# Changing a minibinder against the tail assembly protein

Tail assembly protein (target): MEIRTIKIPEISKKSFQVATSNRNVLRMHEYQLAVLKISDTIEDGDTQEQAQGSYSILKEMLGFIRAVLNLNDEDYDKLLDLDNQRTQEIAEKLVGYMYGLTDEQLENASGEVDPKD

Starting binder: MSESTKRRMLAIIRALLERVKERGDGEKVEEAEEIYREAKRKAENDPNFSNKEFLEKLFELAQLA

Backbone model:
């Protein structure tokens, strides 16, 4: 089992250890399946259903991050103060780790799709 | 979906493609390249490209890696 380290200075000065355990891989799959199900509801829903779906996706994302990083209430409160873009960045990096990707692989792939020059 | 979100999602798919290429199975590499090409094309050109479509492409590619 590999261990990744992620730094989120907005939440804590200490690094978070991320085990790529079966438990965390299952958490990732549950999160991704929940997003798929909620996204179907949004596509077919009225305005209230769309707003509820957006709220539910954010709650699933925050819960995934909390579970994988073992955030206590204090750190979770700090996560809640982040914007959606930063929250998505954290969740997507954790997903990459569960697929067995390293920070180097994720950074190299980002260079291919992001403008660098 | 925001442009930064699209870039991060494509980065995960691209990294998985590179892992498939490292394995050297030409049939799987060809399939994985098609999955990446389609995901990139939709992310760049389809304003309706969604989390659902991204996750479907991710699942397909993960089966090859």
């Amino acid at each position: 089992m590999e261990i990744r380290t992620i730094k989120i200075p907005e939440i804590s000065k200490k690094s978070f250890q991320v085990a790529t355990s079966n438990r965390n891989v299952l958490r990732m799959h549950e999160y991704q399946l929940a997003v798929l199900k909620i996204s179907d509801t949004i596509e077919d829903g009225d305005t209230q259903e769309q707003a509820q779906g957006s709220y539910s996706i954010l709650k699933e994302m925050l819960g995934f991050i909390r579970a994988v990083l073992n955030l206590n209430d204090e750190d979770y409160d700090k996560l809640l103060d982040l914007d959606n873009q930063r929250t998505q960045e954290i969740a997507e990096k954790l997903v990459g780790y569960m697929y067995g990707l390293t920070d180097e692989q994720l950074e190299n792939a980002s260079g291919e799709v992001d403008p660098k020059d | 979906m925001s442009e930064s979100t699209k870039r991060r999602m494509l980065a995960i798919i691209r990294a998985l493609l590179e892992r498939v290429k490292e394995r050297g199975d030409g049939e799987k590499v060809e399939e994985a390249e098609e999955i990446y090409r389609e995901a990139k094309r939709k992310a760049e050109n389809d304003p309706n490209f969604s989390n659902k479509e991204f996750l479907e492409k991710l699942f397909e590619l993960a089966q090859l890696a």

All structures and outcomes here come from computation, and none has been measured in the lab.

## Design 1: Y36E, N51H and K52E

Note that Y36E, N51H and K52E together are expected to leave the complex about as strong as before. The binder shifts, and two positions on its helix 3 find new partners. N51 lies against target V35, whereas H51 hydrogen bonds to target Y31 and meets M61, Q88 and E92. Reversing the charge at 52 trades a salt bridge to target D40 for contact with V35, S39 and I57. Binder position 36 is peripheral either way. The gains and losses may cancel, and the starting binder remains the incumbent.

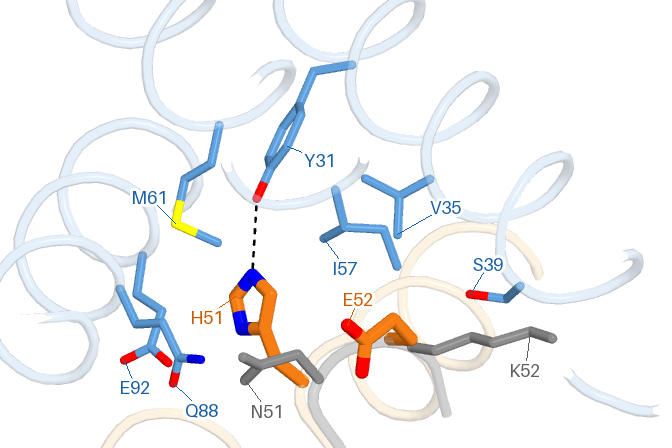
K52E and N51H near target Y31, V35, S39 and Q88, with the old binder overlaid on the new pose (old side chains gray, new ones orange, target residues blue). The close-ups each come from a single predicted structure, whose polar contacts are dashed; the text follows the consensus of the predictions, so the two can differ.

## Design 2: R14K, A43I and N51L

Versus the incumbent, the design with R14K, A43I and N51L is predicted to bind worse. It cannot be placed reliably on the target, so there are no new contacts to interpret. In the incumbent, R14 touches target A109, N51 touches target V35, and A43 has no lasting partner. No single change can be blamed, and all are dropped.

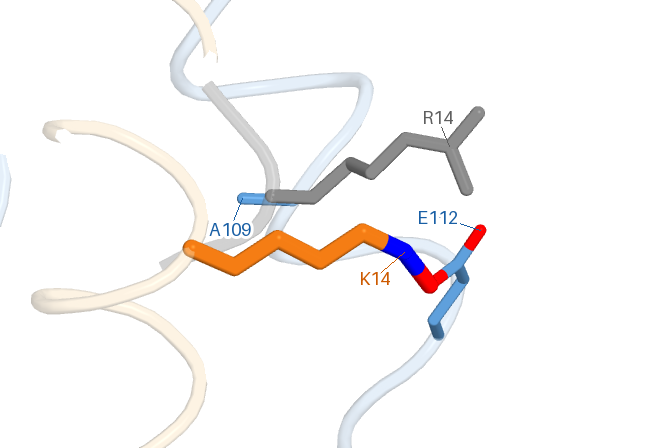
R14K beside target A109 and E112.

## Design 3: A15K

Here A15K is examined. Predicted binding is greatly enhanced by it. On binder helix 1, A15 sits against target L101 and Q105, while lysine lies along G100 and L101. The pose shifts, and binder T5 now hydrogen bonds to target E92. Lysine makes no salt bridge, so a plausible reading is that its long hydrocarbon stem covers this target loop better than a methyl group does. This design becomes the incumbent.

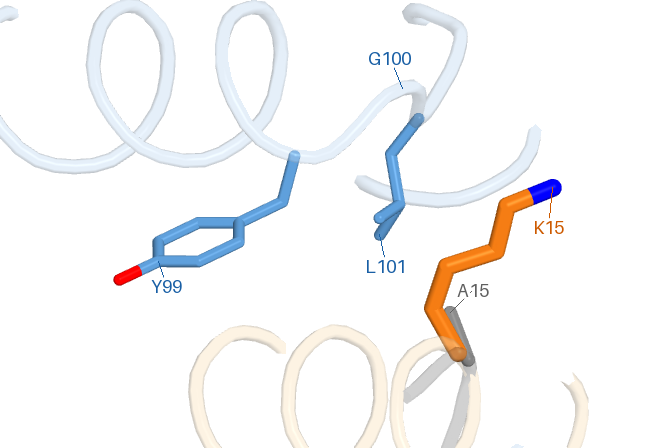
A15K with target Y99, G100 and L101, the old binder overlaid on the new pose.

## Design 4: R8Y, A43I and E44R

The variant with R8Y, A43I and E44R seemingly has a much higher predicted affinity than the incumbent. On binder helix 1, R8 forms a salt bridge with target E92. Tyrosine gives that up and rests against E92 and V95, perhaps because a flat ring suits this helix surface. On binder helix 2, I43 stays off the interface and R44 grazes the target's acidic tail, where swapping negative charge for positive may help. Binder R14 also gains a salt bridge to target E112. The credit cannot be divided, and all three changes carry forward.

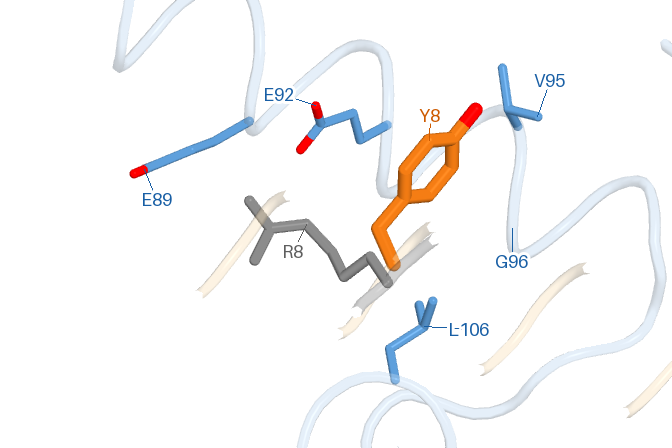
R8Y among target E89, E92, V95, G96 and L106.

## Design 5: Y8K and L55S

Note that Y8K with L55S is expected to weaken the complex severely. K8 gains a salt bridge to target E107 but lacks the ring's contact with V95. On binder helix 3, L55 covers target Q32, V35 and L36, while serine hydrogen bonds to Q32 and loses V35. The new polar contacts apparently do not repay the lost nonpolar surface, though either change could dominate. The incumbent stays.

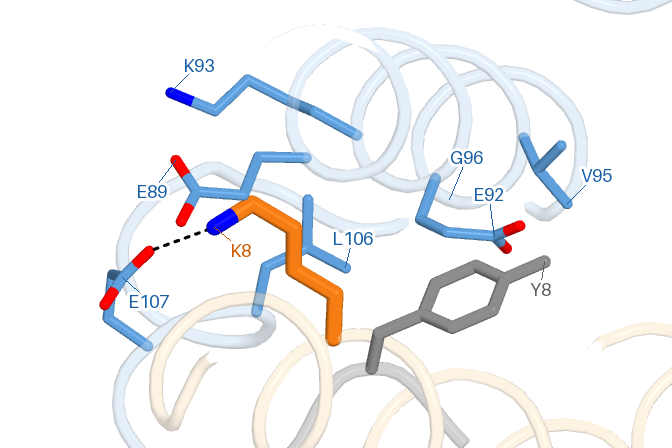
Y8K with target E92, K93, V95, L106 and E107.

## Design 6: T5Y, I12Y and K52S

Versus the incumbent, T5Y, I12Y and K52S give far worse predicted binding, with no trustworthy placement on the target. The changes disturb three sets of contacts: T5's hydrogen bonds to target Q88 and E92, I12's fit against target Y99 and L101, and K52's salt bridges to target D40 and E43. Added bulk and lost charge are both possible causes. None is kept.

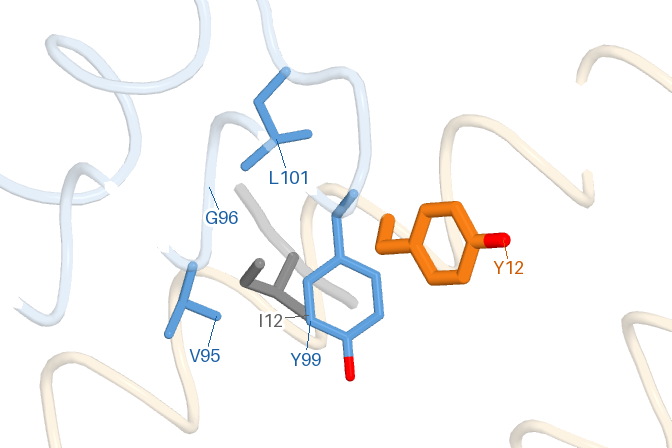
I12Y near target V95, G96, Y99 and L101.

## Design 7: S4N, Y8H and K15Q

Here S4N, Y8H and K15Q are examined. Modelled binding is sharply diminished by them. N4 meets target E89 more fully than serine does, and Q15 keeps lysine's contact with target L101. H8 leaves target V95, touches K93 and L106, and hydrogen bonds to E107. These contacts do not explain so large a drop. The smaller ring at 8 or the lost charge at 15 may matter, and the incumbent holds.

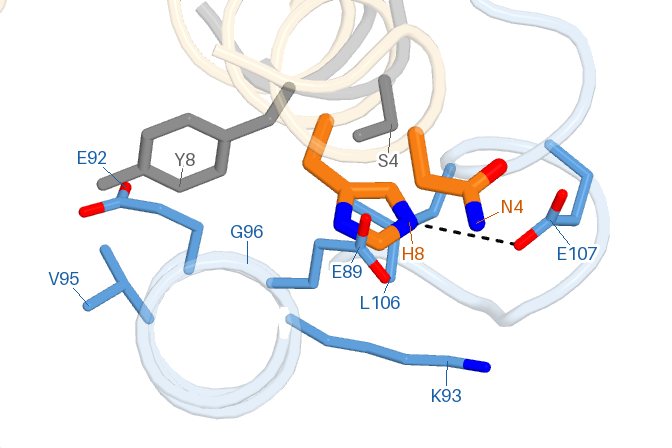
Y8H and S4N with target E89, E92, K93, L106 and E107.

## Design 8: R14K

Seemingly, the R14K variant's computed affinity is about the same as the incumbent's. On binder helix 1, R14 hydrogen bonds to the backbone of target A109 and pairs with E112. Lysine only brushes E112 and V113, while binder R44 picks up a hydrogen bond to the backbone of target G111. Either that compensates or R14's contacts are worth little. R14 stays.

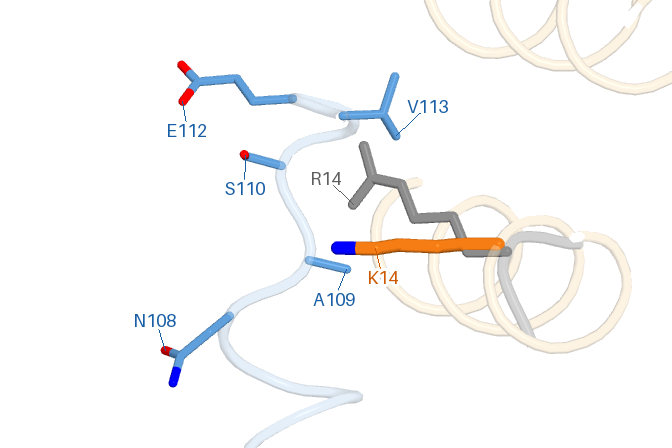
R14K beside target A109, S110, E112 and V113.

## Design 9: T5K, I12W and R44H

Note that T5K, I12W and R44H are expected to weaken the complex. The binder adopts a different pose, with position 5 leaving target Q88 and E92 for a salt bridge to D40. W12 keeps isoleucine's partner, target Y99, and spreads over E92, V95, G96 and L106. H44, like R44, only skims the target's tail. Tryptophan may be too large for the original pose, but its effect is not isolated. The changes are discarded.

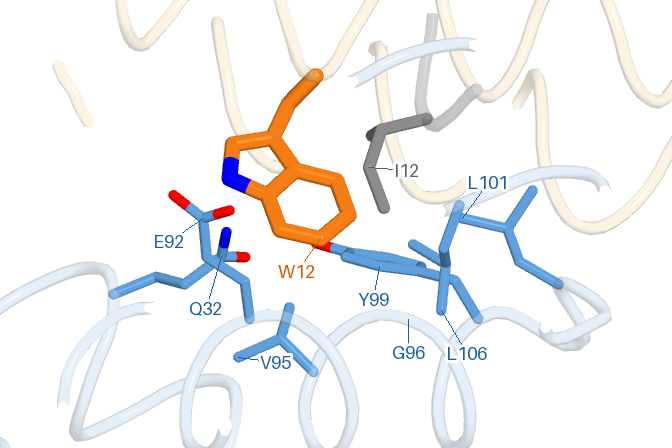
I12W among target E92, V95, G96, Y99 and L106.

## Design 10: R14K, R44E and L55I

Versus the incumbent, the combination of R14K, R44E and L55I is modelled to bind worse. I55 keeps leucine's target partners, Q32, V35 and L36, but neither K14 nor E44 stays in touch with the target's tail. Since R14K alone makes little difference, suspicion falls on R44E, whose negative charge could be repelled by target E112 and D114. Losing both arginines at once may also matter. The incumbent is unchanged.

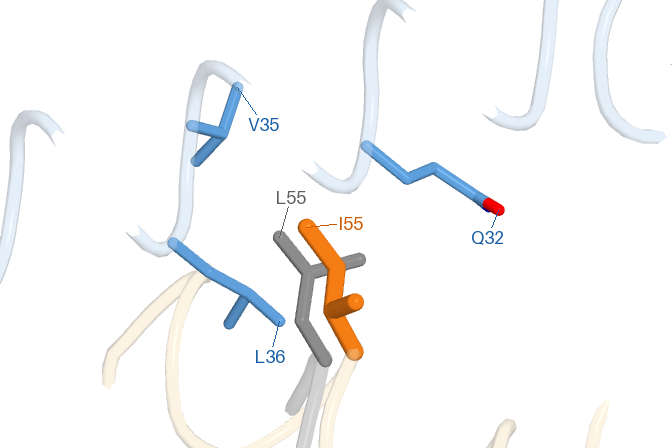
L55I against target Q32, V35 and L36.

## Design 11: Y8N and R44K

Here Y8N and R44K are examined. Predicted binding is greatly diminished. N8 touches target E92 and L106 in place of E92 and V95, and binder T5 loses its hydrogen bond to E92. K44 remains positive and marginal, just reaching target S110. Replacing a broad ring with a small amide therefore seems the likelier cause. Neither change is kept.

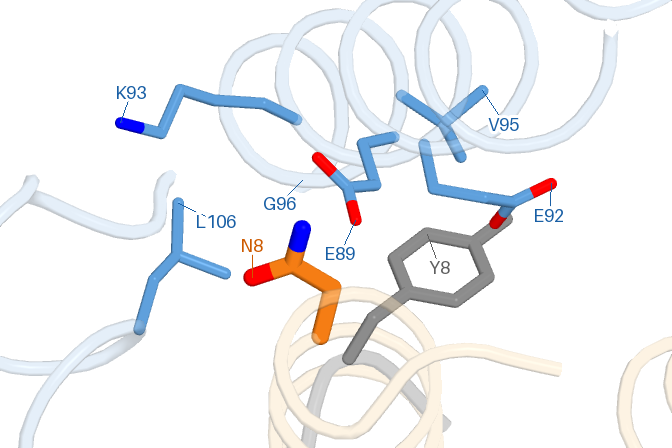
Y8N with target E92, V95 and L106.

## Design 12: S4T, Y8R and L10I

The variant with S4T, Y8R and L10I appears to have a much lower computed affinity than the incumbent. Binder positions 4 and 10 make little contact before or after. The restored R8 hydrogen bonds to the backbone of target E89 and forms a salt bridge with E107, but it also puts positive charge close to K93. That repulsion could add to a cost seemingly shared with lysine, histidine and asparagine, the loss of tyrosine's large ring. The incumbent stands.

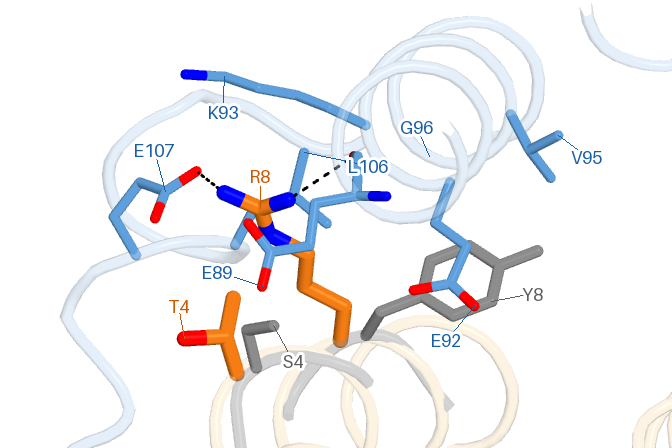
Y8R and S4T near target E89, K93, L106 and E107.

## Design 13: I12Y

Note that I12Y alone is expected to weaken the complex greatly. Tyrosine retains isoleucine's contacts with target Y99 and L101, adds V95 and G96, and hydrogen bonds to the backbone of E92. More contacts do not guarantee a better fit: the ring may crowd this mostly nonpolar patch, and binder Y8 does move from target V95 to L106. Crowding would also fit designs 6 and 9. I12 stays.

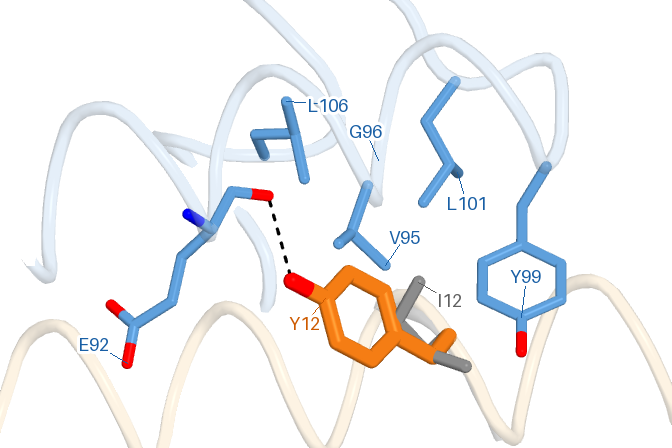
I12Y among target E92, V95, G96, Y99 and L101.

## Design 14: T5V and L10Y

Versus the incumbent, the design with T5V and L10Y is predicted to bind about equally well. Valine cannot make threonine's hydrogen bonds to target Q88 and E92, but it nestles against Q88 and E89. Y10, like L10, hardly reaches target A109. The T5 hydrogen bonds thus look dispensable, as does binder Y8's contact with target V95, which also disappears. Neither change is adopted.

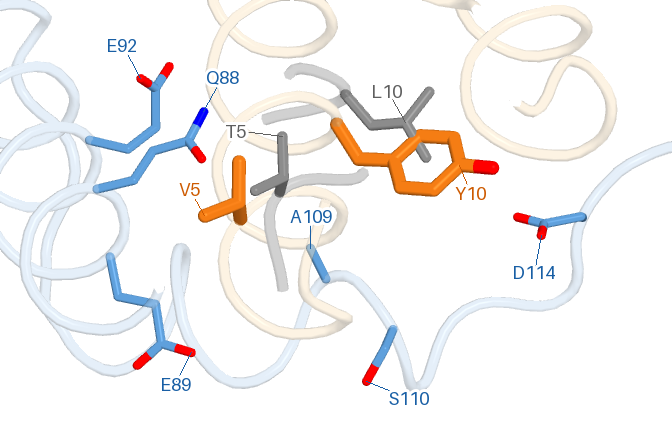
T5V and L10Y with target Q88, E89, E92 and A109.

## Design 15: I12V and L55I

Here I12V and L55I are examined. Modelled binding is essentially unaffected by them. The shorter V12 loses target L101 but keeps Y99, and I55 covers target Q32, V35 and L36 as leucine does. Both sites appear to tolerate another branched, nonpolar side chain. The incumbent remains.

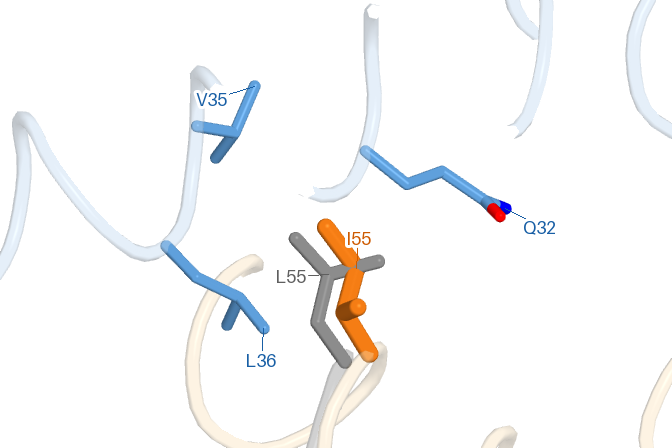
L55I beside target Q32, V35 and L36.

## Design 16: L55I and A62E

Seemingly, the variant with L55I and A62E has a higher predicted affinity than the incumbent. I55 again keeps leucine's partners. Further along binder helix 3, A62 has no lasting contact, whereas the longer glutamate reaches target Y99, leans on it and forms a hydrogen bond, presumably with its hydroxyl. A62E is the likelier contributor, although it is never tested alone and binder S2 also gains a hydrogen bond to target E89. Both changes enter the incumbent.

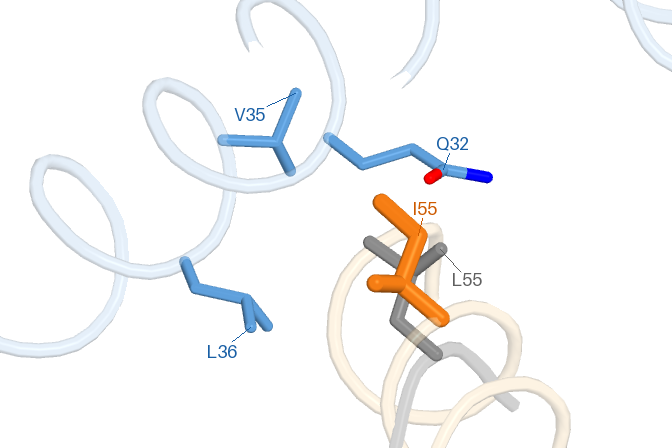
L55I with target Q32, V35 and L36.

## Design 17: M9W and K21R

Note that M9W with K21R is expected to weaken the complex severely. On binder helix 1, M9 rests against target E92 and K21 hydrogen bonds to the backbone of target K116. Neither replacement holds a contact, and the pose shifts. A rigid indole may not fit where flexible methionine does, but the two effects cannot be separated. Both changes are dropped.

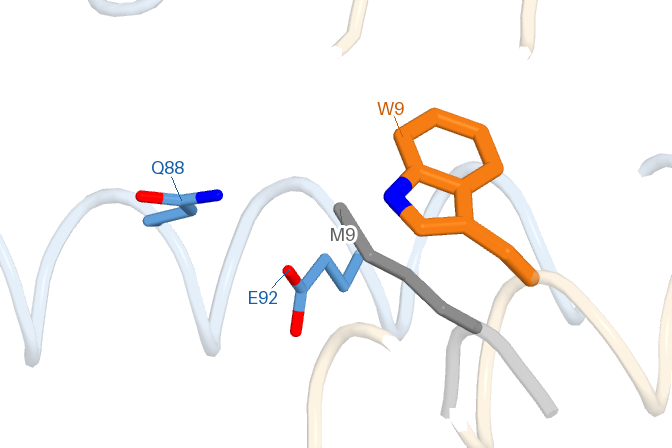
M9W near target Q88 and E92.

## The final design and what the target wants

The best overall is design 16, which carries R8Y, A15K, A43I, E44R, L55I and A62E and is predicted to bind far better than the starting binder.

Final sequence: MSESTKRYMLAIIRKLLERVKERGDGEKVEEAEEIYREAKRKIRNDPNFSNKEFIEKLFELEQLA

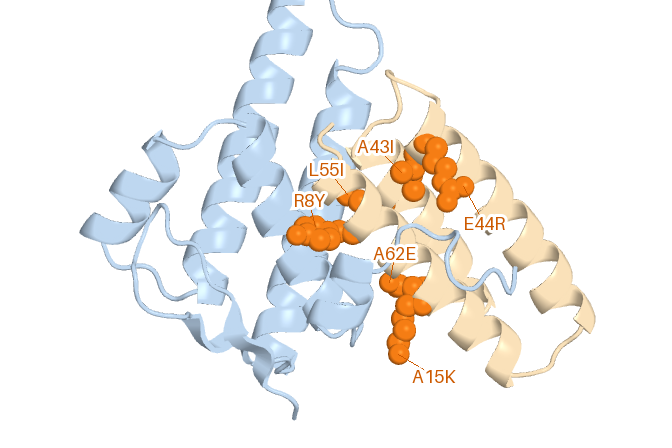
The final complex, with the target pale blue, the binder pale orange and side chains that differ from the start as orange spheres.

On binder helix 1, the predictions favor tyrosine at 8, which ends up among target E89, E92, K93 and L106 and hydrogen bonded to E107. Every design replacing it fares far worse, although each includes other changes. They also favor a compact nonpolar residue at 12, facing target Y99, and lysine at 15 against target L101, the only gain traced to a single change. M9 and K21 are best retained, while positions 5, 10 and 14 allow some variation.

On binder helix 3, the predictions favor leucine or isoleucine at 55 over target Q32, V35 and L36, and probably glutamate at 62 for target Y99. K52 complements target D40 and E43, though design 1 suggests it is replaceable. On binder helix 2, arginine at 44 seems to suit the target's acidic tail.

The clearest thing to avoid is a large aromatic residue at 12. Less certainly, the predictions also argue against tryptophan at 9, negative charge at 44 and a small polar residue at 55.